The starting design was a 91-residue minibinder that rested its first and fourth helices against an MpsC domain-containing protein of the Na+-translocating membrane potential-generating system from Pedobacter.

Target sequence: MTLKGYVDMKYDNIQQLFDKYEDLSIEVEQAKRVVDASQLPDLSKTDSISAAEADEYLIAHIELERKEQHLESVSQEWAEIQELLVEKLCKVNTRVRVIDRRDGDELLISCLAGSILIEEKTENE

Starting binder sequence: SPEKEAELKDLIIEFFNILRKLRRGEISAEEMFDELDRFGERFDRALGGGMRRLVAEARSEKEREGFESSEELRELAIEKFRKAVSRALRN

Predicted complex (target, then binder):
């Protein structure tokens, strides 16, 4: 009665893995922007700070740590899905047609040098 | 005091550097608590606030509650550190 088959069994289909891969890619980029936009007060140039400033500085560090944790969590999930998708694509050893869920376009995806290659389907294909 | 407040900002940075090491998998939970214990001694010497005692409480709570995820442990450490900072700022 474990959940160890849960994640693996959910993503057998290449289209499903690709959909999740695209969703996670967006989530990772959004999480990166949130972390990058976060600013800690620069206190290196001040000799002292008030109690209120110290509290605000601590809160900013706490919030940044939580944003970084979220980025790490979605990045980890992205890497797991990417690895599974690469594994399946390399096993097929040809281009696989998928639908880009966001605009309905057809894409051809394949494994190239351990990476996912994404191409737009052309009229001669 | 100015010296006390300057030390506090450096200690805040140091505290979160320890938590980042746990998040990145560079240290184990036990290693994090060992680093926090040493950190708590430095914190208390500079500012008071009872950080070392709060770290010991966190280690005990980890054992009793069975916390295992890095996220849970970092949040527990943050809770204790925030309390220590609050106490230090009252004096």

All structures and binding effects described here were predicted, not measured.

On binder helix 1, Glu5 met the target's loop at Ser48 and Ile49, while Ile12 and Phe16 lay against the target helix around Leu58 and His61. Binder helix 4 ran from Glu71, beside target Gln69, to Leu89, against target Ala51 and Ala54. Each mutant was made from the best design so far, called the working design.

Against the starting design, I12A was predicted to give a poorer binder. Ile12 had touched target Tyr57, Leu58 and His61, and with alanine the binder could not be placed reliably. A methyl group was probably too small to fill that space.

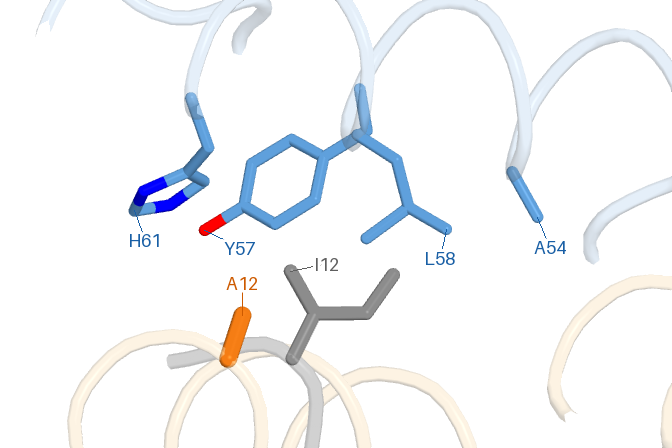
I12A with target Tyr57, Leu58 and His61, showing the old side chain in gray, the new one in orange and target residues in blue. Throughout, dashed lines are the polar contacts of just the one model drawn; the description keeps to bonds found in a majority of the models.

With I78Y, the modelled binder held the target about as tightly. Tyrosine kept the contact with target Ile62, reached Leu58 and hydrogen-bonded to its backbone. The pose shifted, however, and binder Ile12 and Phe16 lost some packing, which may have offset the gain. Ile78 stayed.

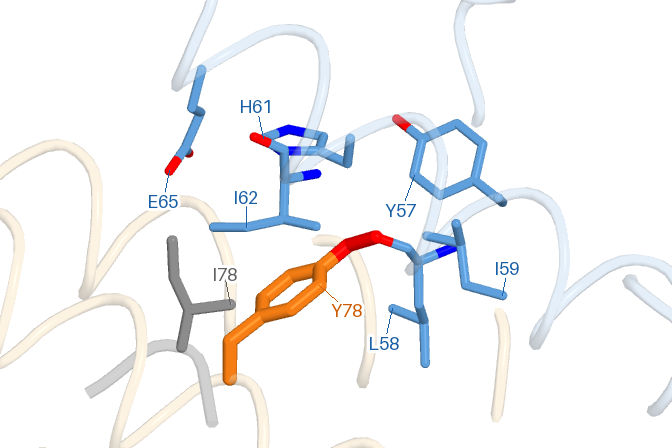
I78Y with target Leu58, Ile62 and their neighbours.

The prediction for L89Y was favorable. Tyrosine touched only target Ala51, giving up Ala54, but the binder settled differently: its Glu5 made a backbone-to-backbone hydrogen bond with target Ile49, and its Leu8 packed against the same residue. Closer loop contact may have helped, although I78Y had produced it without a net gain. This mutant became the working design.

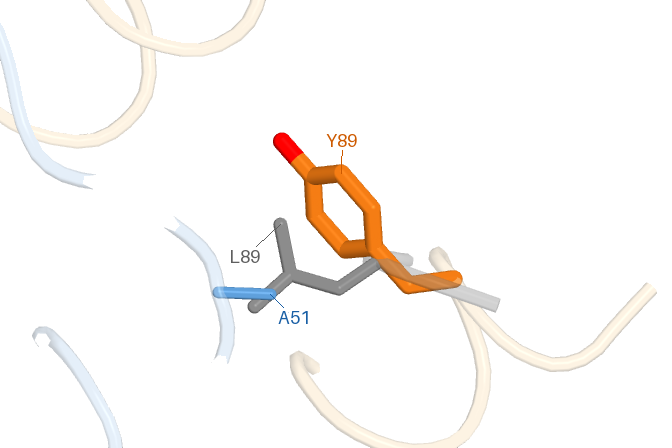
L89Y with target Ala51, the old binder overlaid on the new pose.

R82Y was predicted to make a far poorer binder. In the working design, Arg82 formed a salt bridge with target Asp55 and lay against Leu58 and Ile59. Tyrosine hydrogen-bonded to Asp55 and kept Leu58, but lost Ile59, and the pose shifted. A neutral hydroxyl seemed a weak replacement for a positive charge beside this aspartate.

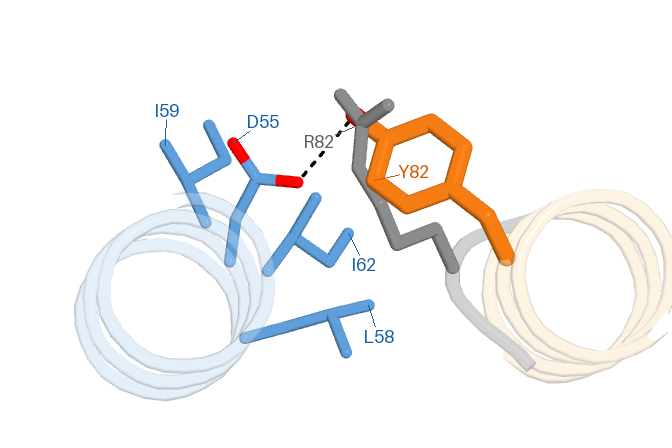
R82Y with target Asp55, Leu58 and Ile59.

With A6S and Y89L together, computed binding was weaker. Ala6 had only grazed target Asp47 and Ser48, and serine found no steady partner. Leucine still touched target Ala51, but the binder moved and lost its backbone pairing with Ile49. Given the earlier L89Y result, the reversal was the likelier cause, though serine was not tested alone.

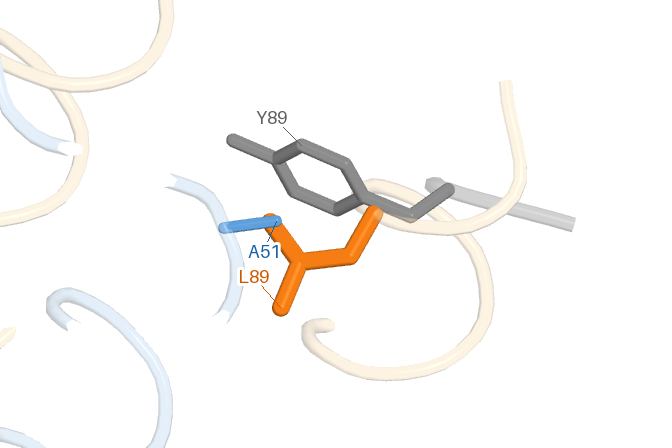
Y89L with target Ala51, the old binder overlaid on the new pose.

The predicted effect of E5M was unfavorable. Glu5 had lain against target Ile49 and Ser50, whereas methionine touched Leu43 in a shifted pose. The backbone hydrogen bond to Ile49 disappeared too, suggesting that the side chain helped set the position of the main chain.

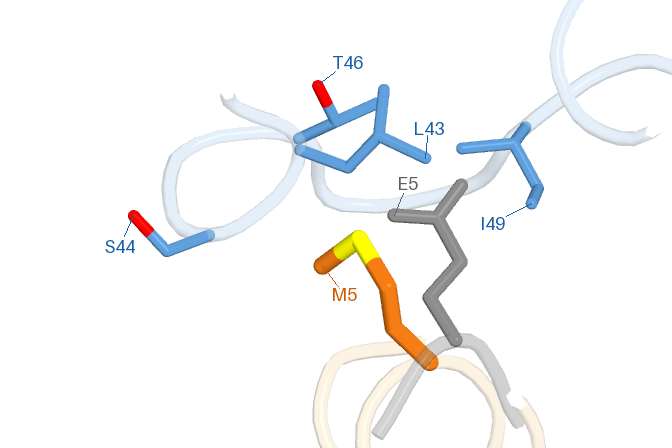
E5M with target Leu43 and Ile49, the old binder overlaid on the new pose.

Against the working design, E71H was predicted to give a better binder. Glutamate had touched only target Gln69. Histidine hydrogen-bonded to target Glu65, including its backbone, and to Glu72, while packing against Glu68, Gln69 and Glu72. Replacing a negative charge with a hydrogen-bond donor plausibly suited this acidic patch, and His71 was carried forward.

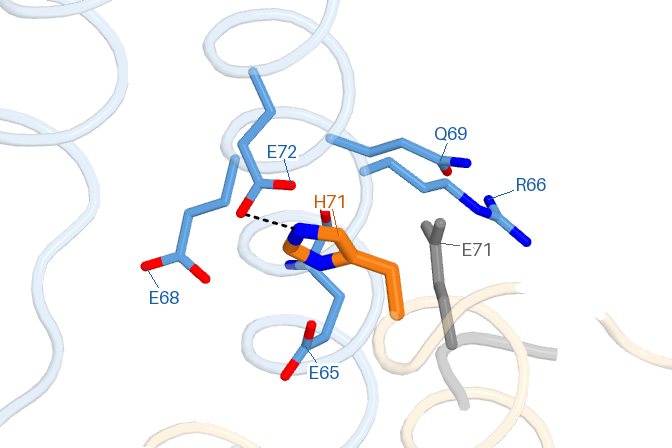
E71H with target Glu65, Glu68, Gln69 and Glu72.

With R74E, the binder was expected to bind less tightly. Arg74 had formed a salt bridge with target Glu65. Glutamate stayed against that residue, presumably turning attraction into repulsion.

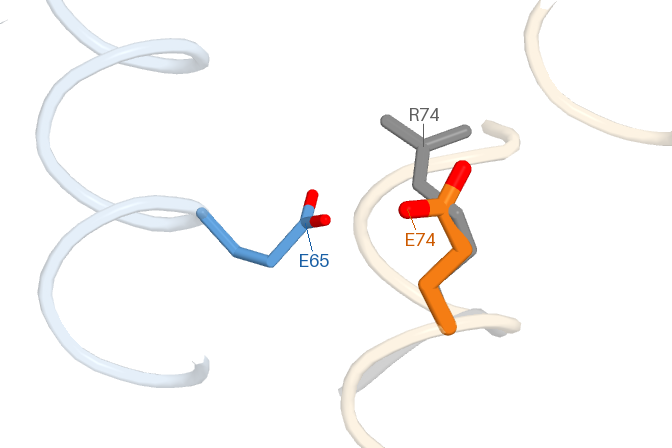
R74E with target Glu65.

For E5W, the prediction was strongly unfavorable. Tryptophan touched target Ile49 and Ala51 but lacked the backbone hydrogen bond to Ile49. As the pose shifted, binder Leu8 and Lys9 also lost loop contacts, so the bulky ring may have pushed helix 1 out of place.

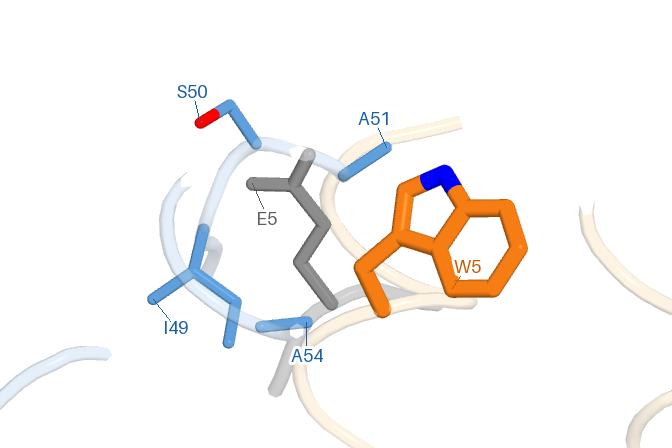
E5W with target Ile49, Ser50 and Ala51, the old binder overlaid on the new pose.

Together, H71E and I78R were predicted to leave a poorer binder. In a different pose, Glu71 had none of histidine's hydrogen bonds, and Arg78 touched only target Ile62 where isoleucine had also covered Leu58 and His61. Undoing E71H probably contributed, but the effect of placing a charge on that largely hydrophobic surface could not be separated out.

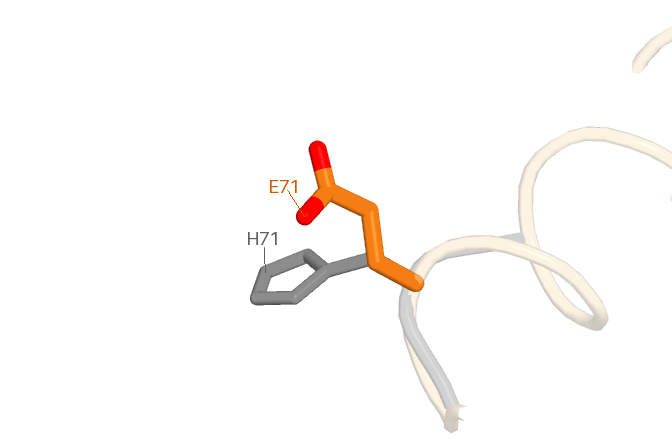
H71E, the old binder overlaid on the new pose, with no target residue near enough to draw.

With A6R, modelled binding was about as tight as before. Both side chains merely brushed target Asp47 and Ser48, and arginine formed no salt bridge with the aspartate. Ala6 was retained.

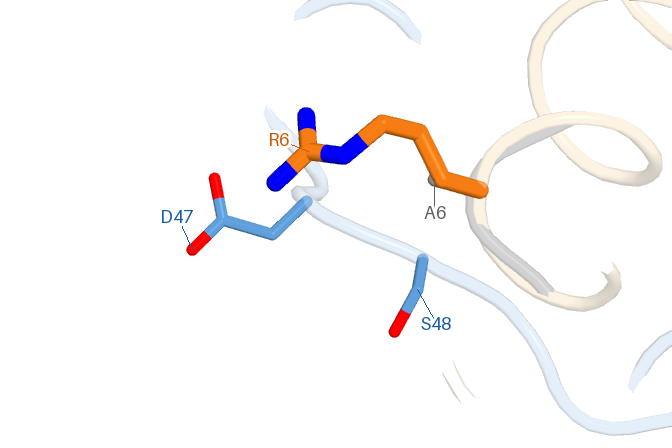
A6R with target Asp47 and Ser48.

The computed effect of K9E was unfavorable. Lys9 had stretched across target Leu43, Asp47, Ser48 and Ile49 and hydrogen-bonded to the Thr46 backbone. Glutamate only grazed target Tyr57, and the pose shifted. A carboxylate could not donate that bond and may have been repelled by Asp47.

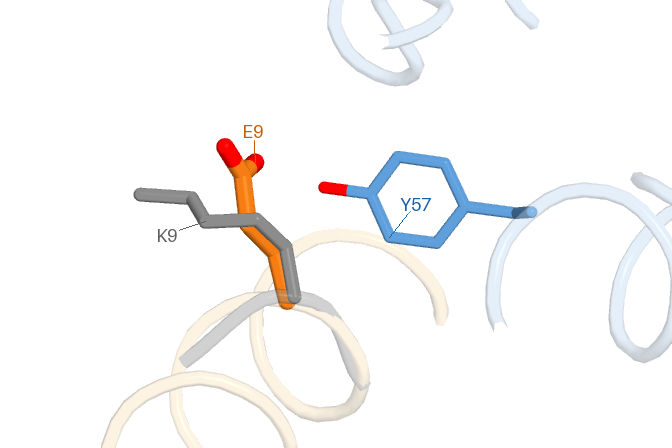
K9E with target Tyr57, the old binder overlaid on the new pose.

E5H was predicted to yield a much poorer binder. Histidine touched target Leu43 and Ile49 and hydrogen-bonded to the Thr46 backbone, but gave up Ser50 and the backbone pairing with Ile49. Methionine and tryptophan had shared those losses, suggesting a common cause, though the contacts did not explain the differing penalties.

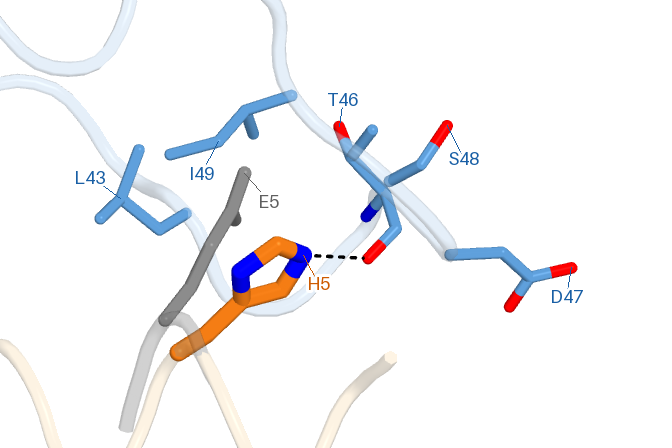
E5H with target Leu43, Thr46 and Ile49, the old binder overlaid on the new pose.

With F16Y, the modelled binder held on less tightly. The ring stayed against target Tyr57, Leu58 and His61, and tyrosine added a hydrogen bond to His61. The contacts did not account for the decline, though removing water from the hydroxyl may have carried a cost.

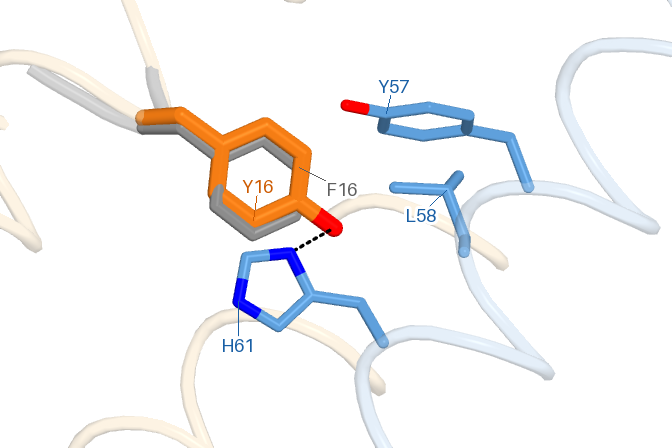
F16Y with target Tyr57, Leu58 and His61.

The prediction for H71P was sharply unfavorable. Proline made no lasting contact, forfeiting the hydrogen bonds to target Glu65 and Glu72, and binder Ile78 lost touch with target His61. With no donor to offer, proline probably left the acidic patch unsatisfied, and it may also have constrained the backbone.

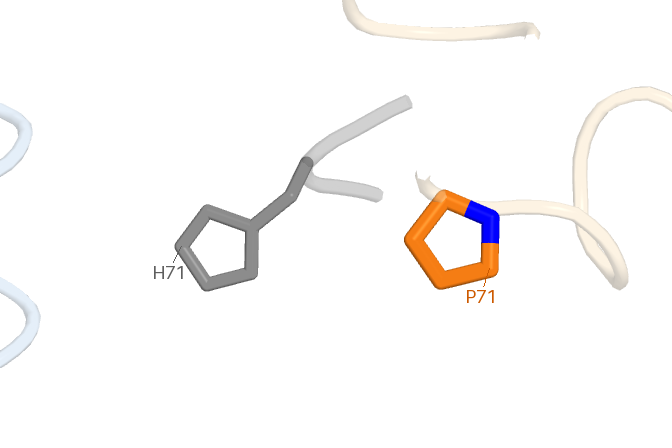
H71P, the old binder overlaid on the new pose, with no target residue near enough to draw.

E72K was predicted to leave binding essentially unchanged. Whether glutamate or lysine, binder residue 72 only skimmed target Gln69, so it seemed too peripheral for its charge to matter. The substitution was not kept.

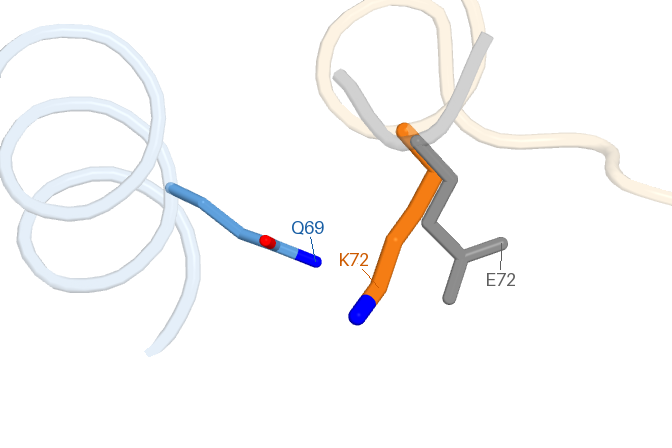
E72K with target Gln69.

With E75I and Y89F together, the binder was expected to bind more tightly. Position 75 traded a salt bridge with target Arg66 for hydrophobic contact with Ile62 while remaining against Glu65. Phe89 touched target Ala51 as tyrosine had. Either the added packing or the removed hydroxyl could have helped, since neither substitution was tested alone. Both were kept.

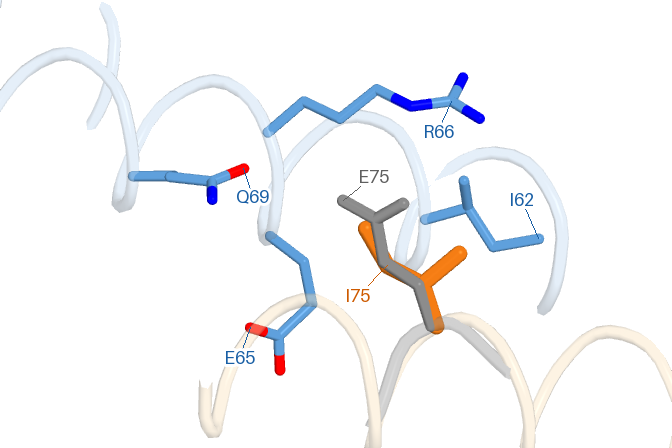
E75I with target Ile62, Glu65 and Arg66.

This mutant was the best overall, differing from the start by E71H, E75I and L89F. It was predicted to bind far better than the starting design, with a confidently modelled interface.

Final binder sequence: SPEKEAELKDLIIEFFNILRKLRRGEISAEEMFDELDRFGERFDRALGGGMRRLVAEARSEKEREGFESSHELRILAIEKFRKAVSRAFRN

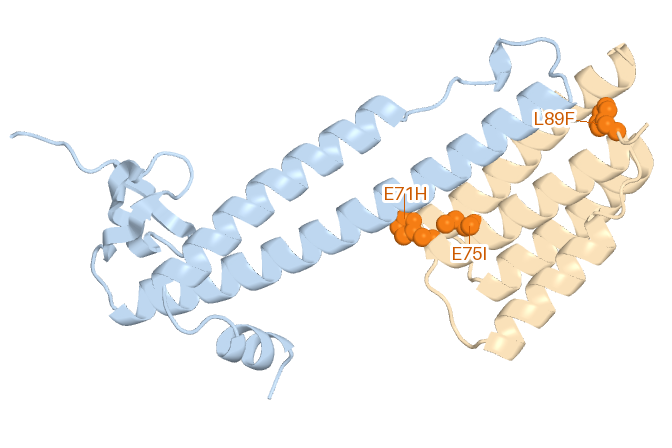
The final complex, with the target in pale blue, the binder in pale orange and the side chains that differ from the start as orange spheres.

Overall, the predictions favored a hydrophobic middle with polar anchors at both ends. At the target's loop, they preferred binder Glu5, paired through its backbone with target Ile49, and Lys9, reaching the backbone of target Thr46. In the middle, binder Ile12, Phe16 and Ile78 supplied sizeable nonpolar side chains around target Tyr57, Leu58 and Ile62, joined by Ile75, which was supported only in combination with Phe89. An aromatic residue at binder position 89 suited the site by target Ala51.

The target's acidic side chains were best met by donors or positive charges: binder His71 for Glu65 and Glu72, Arg74 for Glu65, and Arg82 for Asp55. Binder positions 6 and 72 accepted basic residues without benefit. The predictions disfavored glutamate at binder positions 9, 71 and 74, alanine at 12, tyrosine at 16 or 82, proline at 71, and every tested replacement of Glu5.